The target is a DUF6841 domain-containing protein from Curtobacterium: MHDISHTTRPTAELTEWFFDDYLPAWTGAALRDDPAFIGAYWASPLWVGDDHGAATLMPDDNAVRQWAAGTFARLRDSGYARTEVLDRRVVAHTTNGGTVEVLWSRVRHDGTEIERLAVHFTVMRTQAGIRAVAIQALGTDASTL

The starting design is a 63-residue minibinder: MSERSRRDAERQRRKLLRRLGRLQAELARLEAQGAGDPDIAAQIEETRSQIFATRMNLKFPFL

Predicted starting complex, target first:
């Protein structure tokens, strides 16, 4: 009962989904200006929040895709090249979901920082696959979570 | 945040506000034409979706 080598698989799955699949796909899509990729990773409806006011519900895939399009346009105008992960914390709450906390820096081609974010993802396995279902973000100057 | 990043953010906010104003004017024009025409109704729905997304980009600039 004390051998925990088999109990980390759900956490490893979430970690691999986020950092080996989602995040590279996001960066590639941002550079190609392809916001339609987002439907494979973000659910609709999707709850979004930050420090300002009440959370907002993104009601459908079109709303999510168009919001991603605006984000990609902004980042392209700022010279976006890549996302650098500064810290991470992943917790599986069940075999079918958990949370991903990440501190990351969005960086220009010249190596300077556009913005730094602490982001919290609630992630669940849906009938369509693993998806983010709620996202909270905060601009920050922190170096760790 | 660097001064460059603050200036970039301010520029992007102004662009989004201009886009929002343009979309709101377009929606008013389309609504005046009336949603009875399926093509106008579809354009109204698309314009409303773009307004919503633009407001979300203004509200959550980091995400």
């Amino acid at each position: 009962m004390h051998d925990i080598s088999h109990t980390t698989r759900p956490t490893a799955e979430l970690t691999e989904w986020f950092f080996d699949d989602y995040l590279p796909a996001w960066t590639g899509a941002a550079l190609r200006d392809d916001p339609a990729f987002i439907g494979a990773y973000w659910a609709s409806p999707l709850w979004v929040g930050d420090d300002h006011g009440a959370a907002t519900l993104m009601p459908d895939d079109n709303a999510v895709r168009q919001w991603a399009a605006g984000t990609f346009a902004r980042l392209r105008d700022s010279g976006y090249a890549r996302t650098e992960v500064l810290d991470r914390r992943v917790v599986a709450h069940t075999t079918n979901g958990g949370t991903v906390e990440v501190l990351w820096s969005r960086v220009r081609h010249d190596g300077t920082e556009i913005e730094r974010l602490a982001v919290h993802f609630t992630v669940m396995r849906t009938q369509a696959g693993i998806r983010a279902v709620a996202i909270q973000a905060l601009g920050t100057d922190a170096s760790t979570l | 945040m660097s001064e460059r990043s603050r200036r970039d953010a301010e520029r992007q906010r102004r662009k989004l506000l201009r886009r929002l104003g343009r979309l709101q004017a377009e929606l008013a024009r389309l609504e005046a034409q009336g949603a009875g025409d399926p093509d106008i109704a579809a354009q109204i729905e698309e314009t409303r979706s773009q307004i919503f997304a633009t407001r979300m980009n203004l509200k959550f600039p980091f995400l």

The site spans a target helix carrying Trp67, Arg74 and Asp77, along with neighbouring strands and loops. The binder's first helix meets a charged patch around target Asp77, Arg108 and Asp110, while its second helix and C-terminal loop cover a more hydrophobic surface around target Trp67. All structures and outcomes here are predictions, with no affinity measurements behind them.

## Round 1

What does Asp8Ile do in the binder's first helix?

It is predicted to be harmful. Asp8 forms a salt bridge with target Arg108, whereas isoleucine only grazes that residue and Ser78. Losing the charge pair probably explains the result, and the starting design remains the current lead.

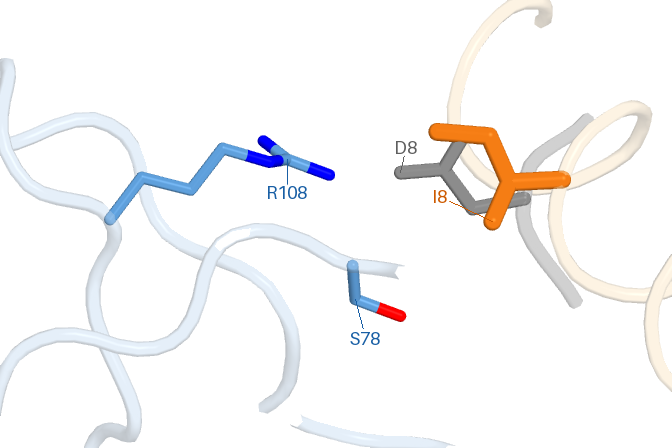
Asp8Ile, with the old side chain gray, the new one orange, and target Ser78 and Arg108 blue. Dashes in these pictures mark polar contacts in a single prediction; the discussion ignores those that don't recur across predictions.

## Round 2

How does Gln12Trp, one turn further along, fare?

This mutation is predicted to be helpful and is carried forward. Glutamine lies against target Arg74 and hydrogen-bonds to Asp77. Tryptophan gives up that bond but covers target Ala73, Arg74 and Asp77, suggesting that a broad ring suits this helix face.

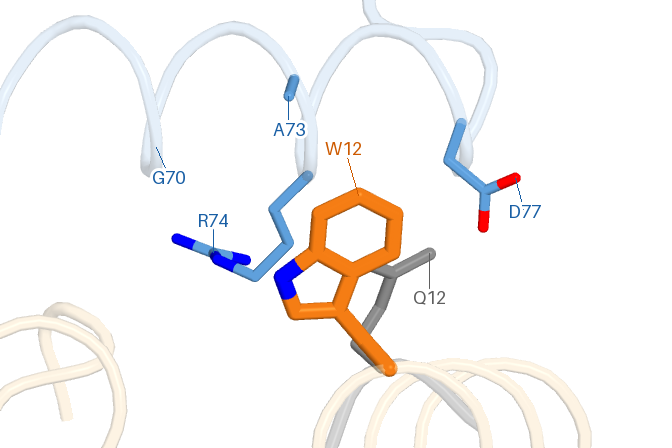
Gln12Trp beside target Gly70, Ala73, Arg74 and Asp77.

## Round 3

What follows from Ala53Met in the second helix?

Methionine is predicted to be harmful, so alanine stays. The side chain extends its contacts from target Gln66 to Met58, Ala63 and Trp67, but binder Phe52 loses target Met58, Pro59 and Ala63. The long side chain may crowd out its neighbour.

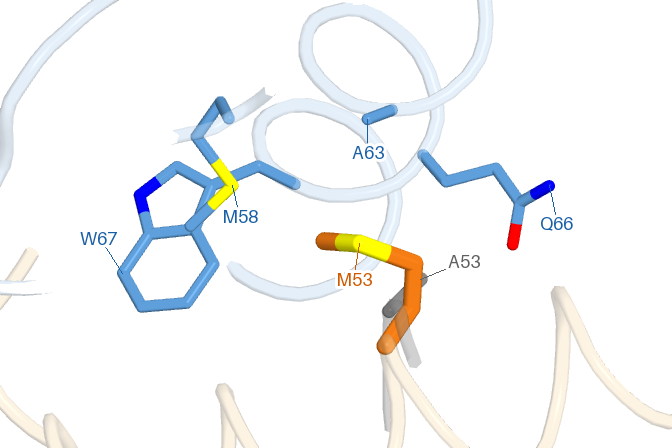
Ala53Met among target Met58, Ala63, Gln66 and Trp67.

## Round 4

What happens with Asn57His/Leu63Phe, in the second helix and terminal loop?

The pair is predicted to be helpful and joins the current lead. Histidine keeps asparagine's contacts with target Trp67 and Gly70, and also meets Thr71, hydrogen-bonding to its backbone. Where leucine only brushes target Ala137, phenylalanine nestles against Val48, Gly49, Trp67 and Ile135 through Ala137, and its backbone bonds to Thr71 and Arg74. Better filling of this hydrophobic patch is plausible, though this round alone cannot separate the mutations.

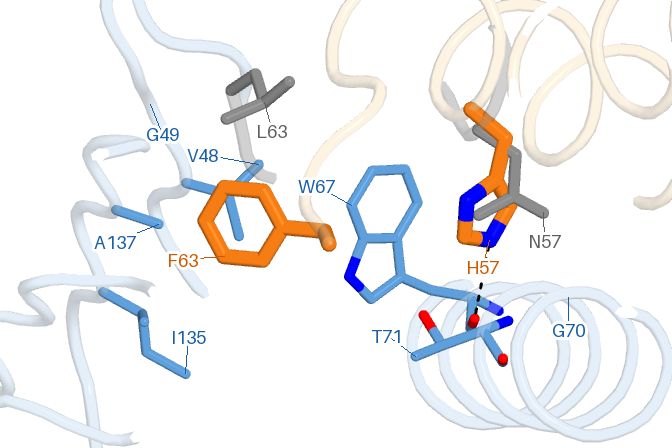
Asn57His/Leu63Phe near target Val48, Trp67, Thr71, Ile135 and Ala137, with the old binder overlaid on the new pose.

## Round 5

What is the effect of Arg4Leu, early in the first helix?

It is predicted to be harmful and is dropped. Leucine still rests on target Arg108 and avoids placing two positive charges together, but loses the salt bridge to target Asp110. That bridge apparently outweighs the repulsion.

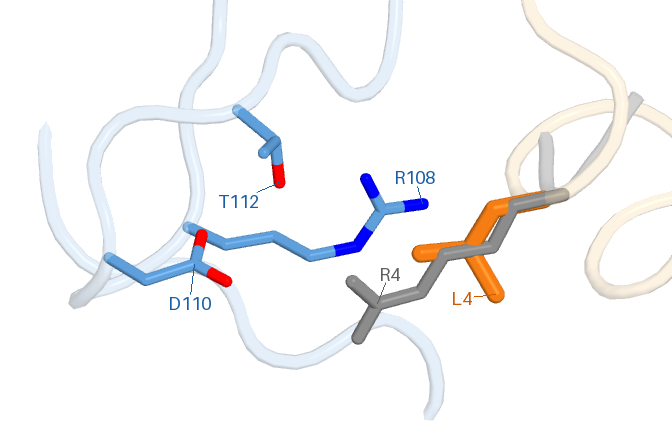
Arg4Leu beside target Arg108, Asp110 and Thr112.

## Round 6

How does Arg4Tyr/Phe63Leu, changing both ends of the binder, compare?

This combination is predicted to be very harmful, and neither mutation is kept. Tyrosine touches target Arg108 but loses the Asp110 bridge. Leucine retains target Gly49, Trp67 and Ala137 while giving up Val48, Ile135 and Gln136. Binder Ser5 and Phe62 also lose hydrogen bonds, so the large setback may reflect both ends loosening together.

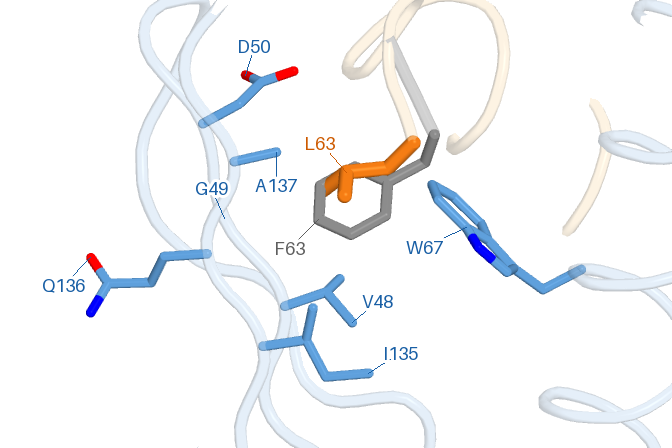
Phe63Leu among target Val48, Gly49, Trp67, Ile135, Gln136 and Ala137.

## Round 7

What comes of Glu46Gln/Phe52Leu in the second helix?

Together they are predicted to be harmful, and the current lead stands. Glutamine keeps the hydrogen bond to target Asn62 but loses the one to Gln66. Phenylalanine spans target Thr56, Met58, Pro59 and Ala63, while the smaller leucine reaches only Pro59. Either loss could be responsible.

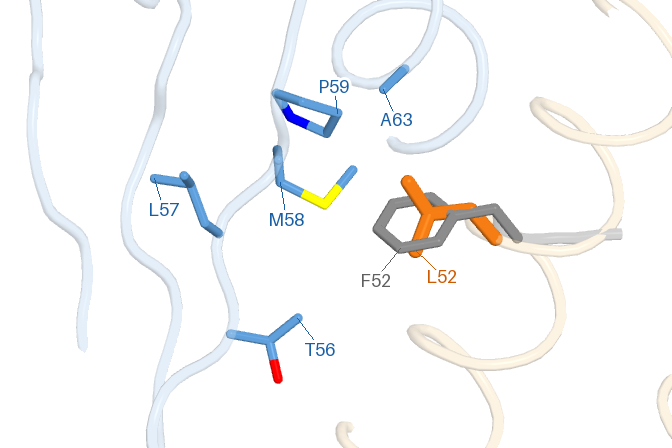
Phe52Leu near target Thr56, Met58, Pro59 and Ala63.

## Round 8

What does the reversion His57Asn do?

It is predicted to be harmless, with no gain either, so histidine stays. Asparagine still lies against target Trp67 and Gly70, without histidine's hydrogen bonds or its contact with target Thr71. Since this variant retains binder Phe63, Leu63Phe probably supplies most of the gain in round 4.

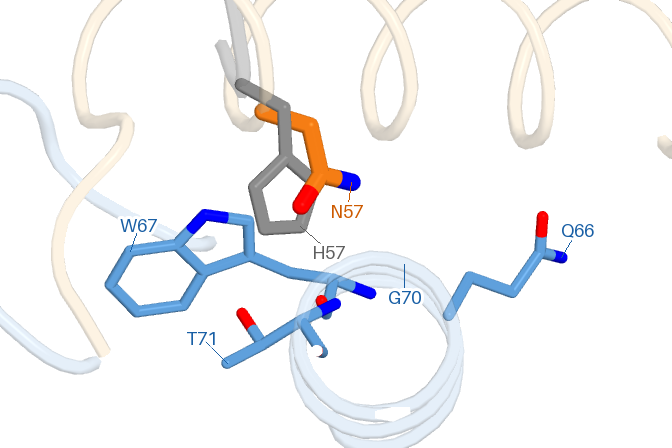
His57Asn beside target Gln66, Trp67, Gly70 and Thr71.

## Round 9

How does the charge reversal Arg4Asp fare?

Aspartate is predicted to be harmful and is set aside. Although it might seem a partner for target Arg108, it makes no lasting contact. The bridge to target Asp110 disappears, as does binder Ser5's hydrogen bond to target Arg108. Arginine's reach and charge both seem useful.

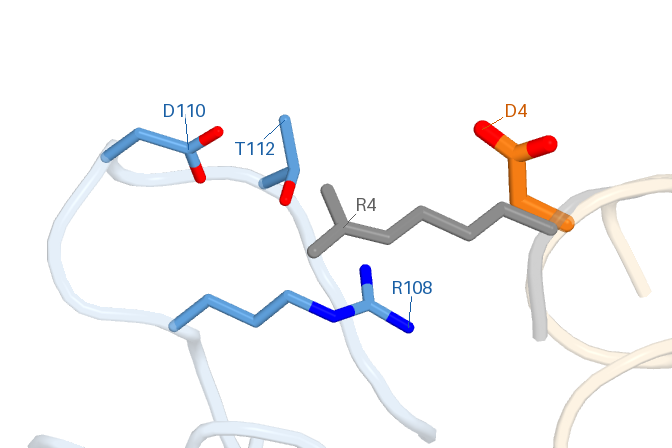
Arg4Asp near target Arg108, Asp110 and Thr112.

## Round 10

What results from Glu45Lys/Phe52Leu/Met56Ala/Phe62Tyr, across the second helix and loop?

The set is predicted to be helpful and becomes part of the current lead. Tyrosine keeps phenylalanine's packing against target His52, Leu117 and Gly139 and adds Asp50, Ala137 and Leu138, though backbone bonds to Arg74 and Arg106 lapse. Lysine skims target Asp60 and Asn62, where glutamate has no stable contact, and may suit the nearby negative charge.

Meanwhile, binder Leu52 keeps only target Met58 and Pro59, and binder Ala56 keeps Trp67 but loses Thr56 and Met58 on the target. No single mutation can take the credit.

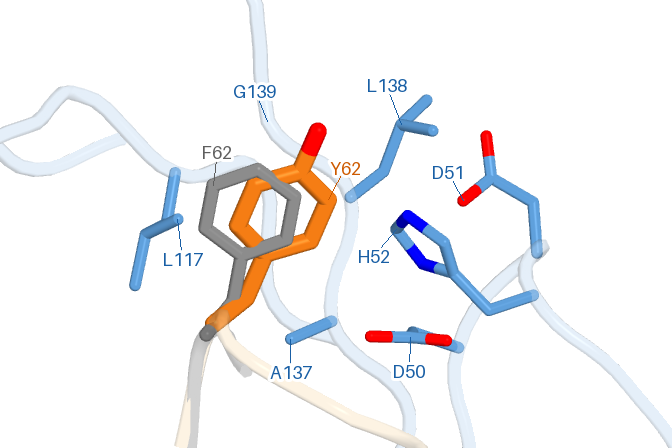
Phe62Tyr among target Asp50, His52, Leu117, Ala137, Leu138 and Gly139.

## Round 11

What does Lys59Arg do at the end of the second helix?

Despite preserving charge, it is predicted to be harmful, and lysine remains. Arginine keeps the hydrogen bond to target Ala54's backbone but stops packing against Gly53 and Ala54, while binder Tyr62 loses target Asp50 and Leu138. The bulkier tip may fit this target loop less well.

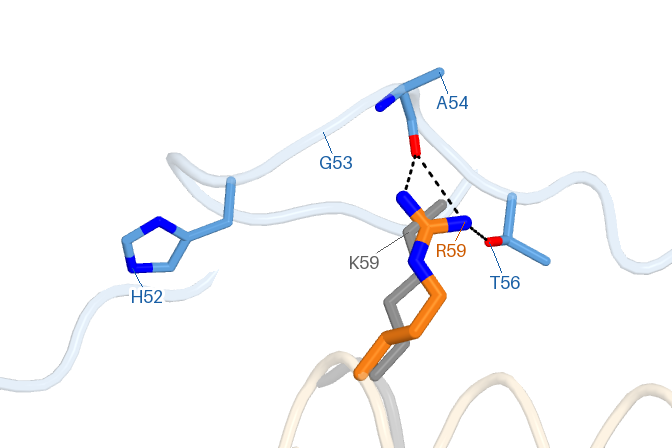
Lys59Arg beside target His52, Gly53, Ala54 and Thr56.

## Round 12

How does His57Asn fare on the current lead from round 10?

Here it is predicted to be harmful, so histidine is retained. Asparagine bonds to target Trp67's backbone but loses Thr71, and binder Ser49, Gln50 and Leu52 shed packing contacts. The contrast with round 8 suggests that histidine matters more once its neighbours have changed.

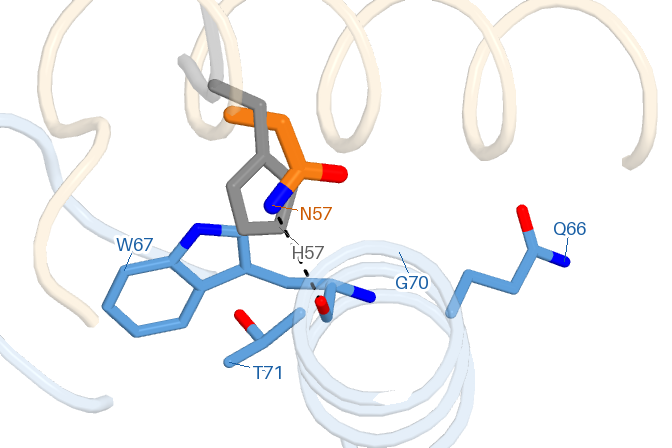
His57Asn with target Gln66, Trp67, Gly70 and Thr71.

## Round 13

What happens when Asp8Glu lengthens a first-helix side chain?

The mutation is predicted to be harmless, leaving the current lead unchanged. Glutamate preserves the salt bridge to target Arg108 and adds a hydrogen bond to Ser78 without clear benefit. Taken with Asp8Ile, this suggests that charge matters more than length.

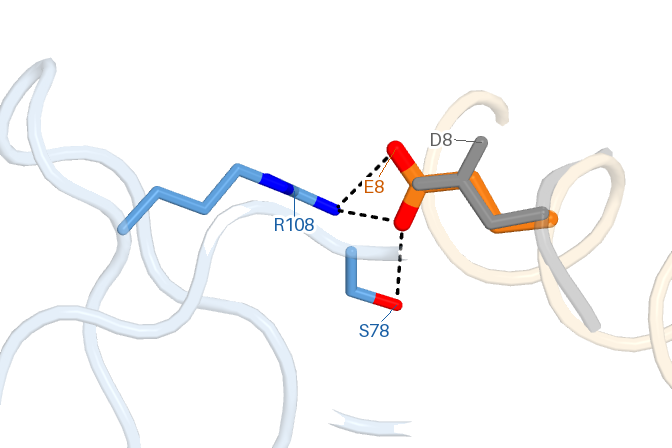
Asp8Glu beside target Ser78 and Arg108.

## Round 14

What about Arg11Glu in the same helix?

Reversing this charge is predicted to be harmless, though it is not adopted. Arginine only just reaches target Asp77 in the current lead, and glutamate finds no steady partner, so there is probably little to lose.

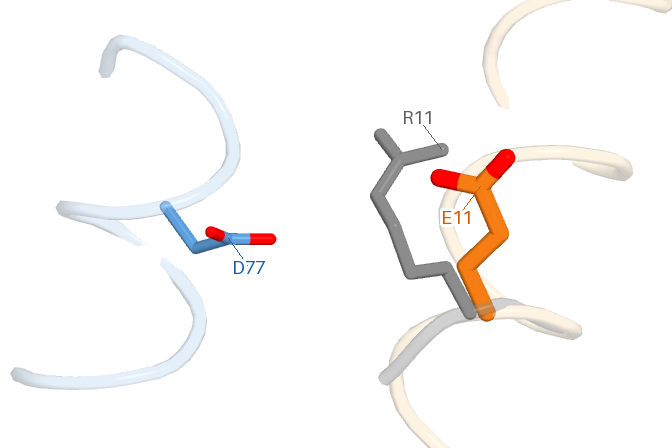
Arg11Glu near target Asp77.

## Round 15

How does the second helix respond to Ala53Val?

Valine is predicted to be helpful and is carried forward. It keeps alanine's contact with target Gln66 and adds Ala63 and Trp67. Nearby, binder Ser49 trades target Asn62 for a hydrogen bond to Gln66. A compact branched side chain seems to fill this space without the crowding suspected for methionine.

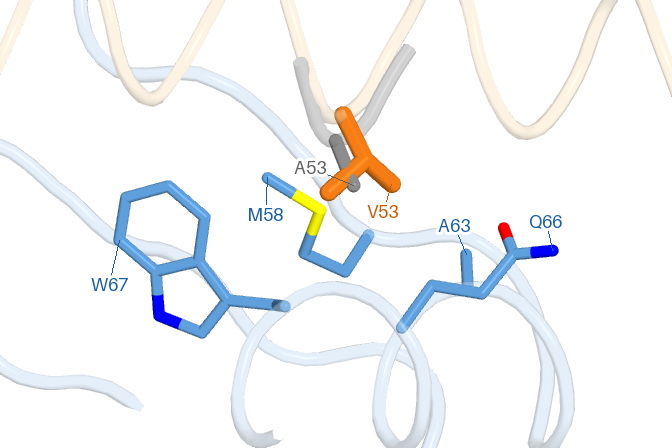
Ala53Val among target Met58, Ala63, Gln66 and Trp67.

## Round 16

What does Pro61Arg do in the terminal loop?

It is predicted to be harmless but no improvement, so proline stays. Both residues lean on target His52, while the backbone hydrogen bond switches from target Arg74 to Asp50. The exchange appears roughly even.

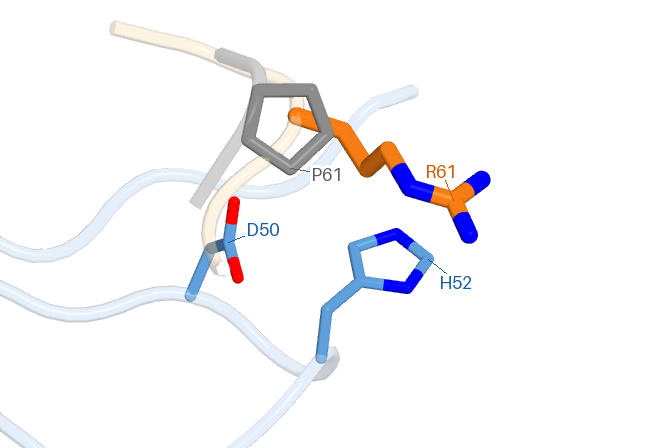
Pro61Arg beside target Asp50 and His52.

## Round 17

What is the effect of Phe63Asn at the binder's C-terminus?

Asparagine is predicted to be harmless, and the current lead is unchanged. By now phenylalanine lies against only target Trp67. Asparagine keeps that contact and adds backbone hydrogen bonds to target Thr71 and Arg74, so the ring seems less important than in earlier poses.

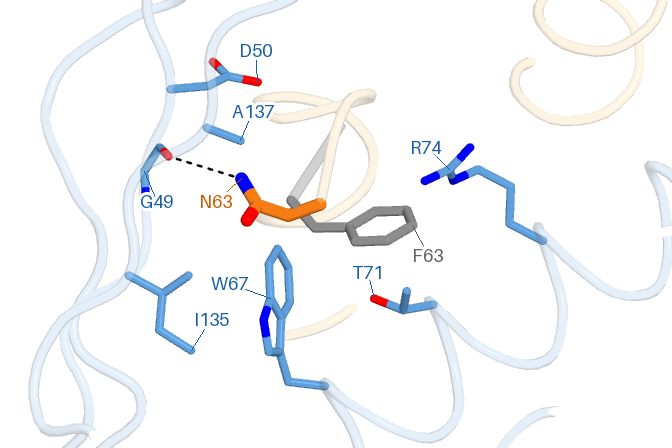
Phe63Asn near target Trp67, Thr71, Arg74, Ile135 and Ala137.

## Round 18

How does Lys15Tyr/Glu46Arg/Leu52Phe/Pro61Ala, spanning both helices and the loop, compare?

The set is predicted to be harmful and is dropped. Binder Tyr15 loses the salt bridge to target Asp77, and binder Arg46 loses the hydrogen bonds to target Asn62 and Gln66. Phenylalanine exchanges target Pro59 for Thr56 and Met58, while alanine keeps target His52 and shifts its backbone bond from Arg74 to Asp50. The lost polar contacts are plausible causes, but none is isolated.

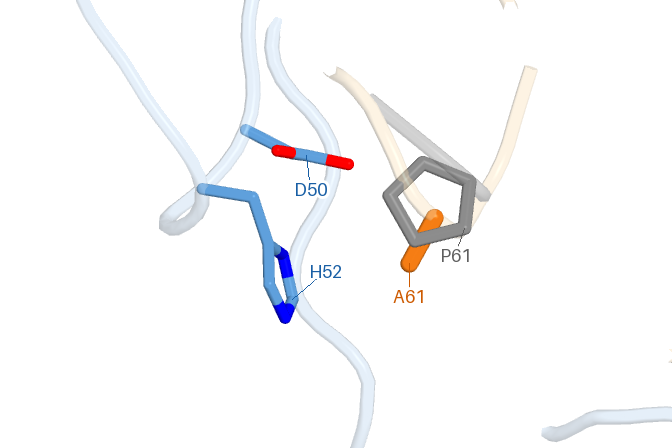
Pro61Ala beside target Asp50 and His52.

## What the target wants

The best design comes from round 15 and is predicted to be far better than the start: MSERSRRDAERWRRKLLRRLGRLQAELARLEAQGAGDPDIAAQIKETRSQILVTRAHLKFPYF

It carries Gln12Trp/Glu45Lys/Phe52Leu/Ala53Val/Met56Ala/Asn57His/Phe62Tyr/Leu63Phe, and its modelled interface is a confident one.

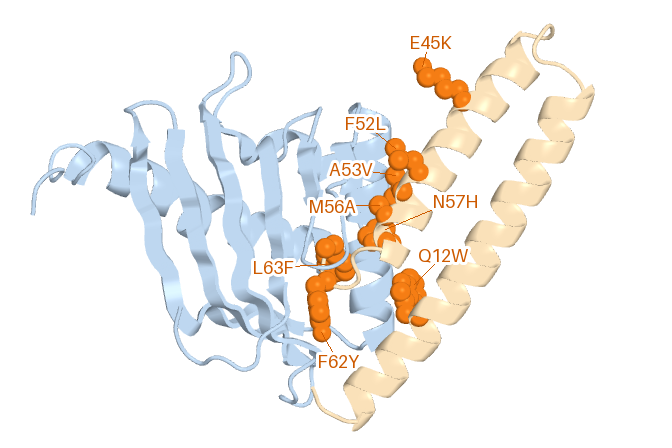
The final complex, with the target pale blue, the binder pale orange, and side chains that differ from the start as orange spheres.

On the binder's first helix, the predictions favor complementary charges: arginine at position 4 for target Asp110, and either acidic residue at 8 for target Arg108. They also favor tryptophan at 12, lying across the target helix where binder Lys15 pairs with target Asp77.

Around target Trp67, they favor compact valine at binder position 53 and histidine at 57, with lysine at 59 against the adjoining target loop. Binder Glu46 supplies hydrogen bonds, and Phe60 and Tyr62 provide aromatic packing, although none is tested alone. Phenylalanine appears preferable to leucine at 63 early on, but asparagine later does about as well. Positions 11 and 61 tolerate the single mutations tried.

The predictions argue against removing the salt bridges at binder positions 4 and 8, or placing methionine at 53 or arginine at 59. They also favor rechecking a mutation when its neighbours change, since one that is harmless in one design can be harmful in another.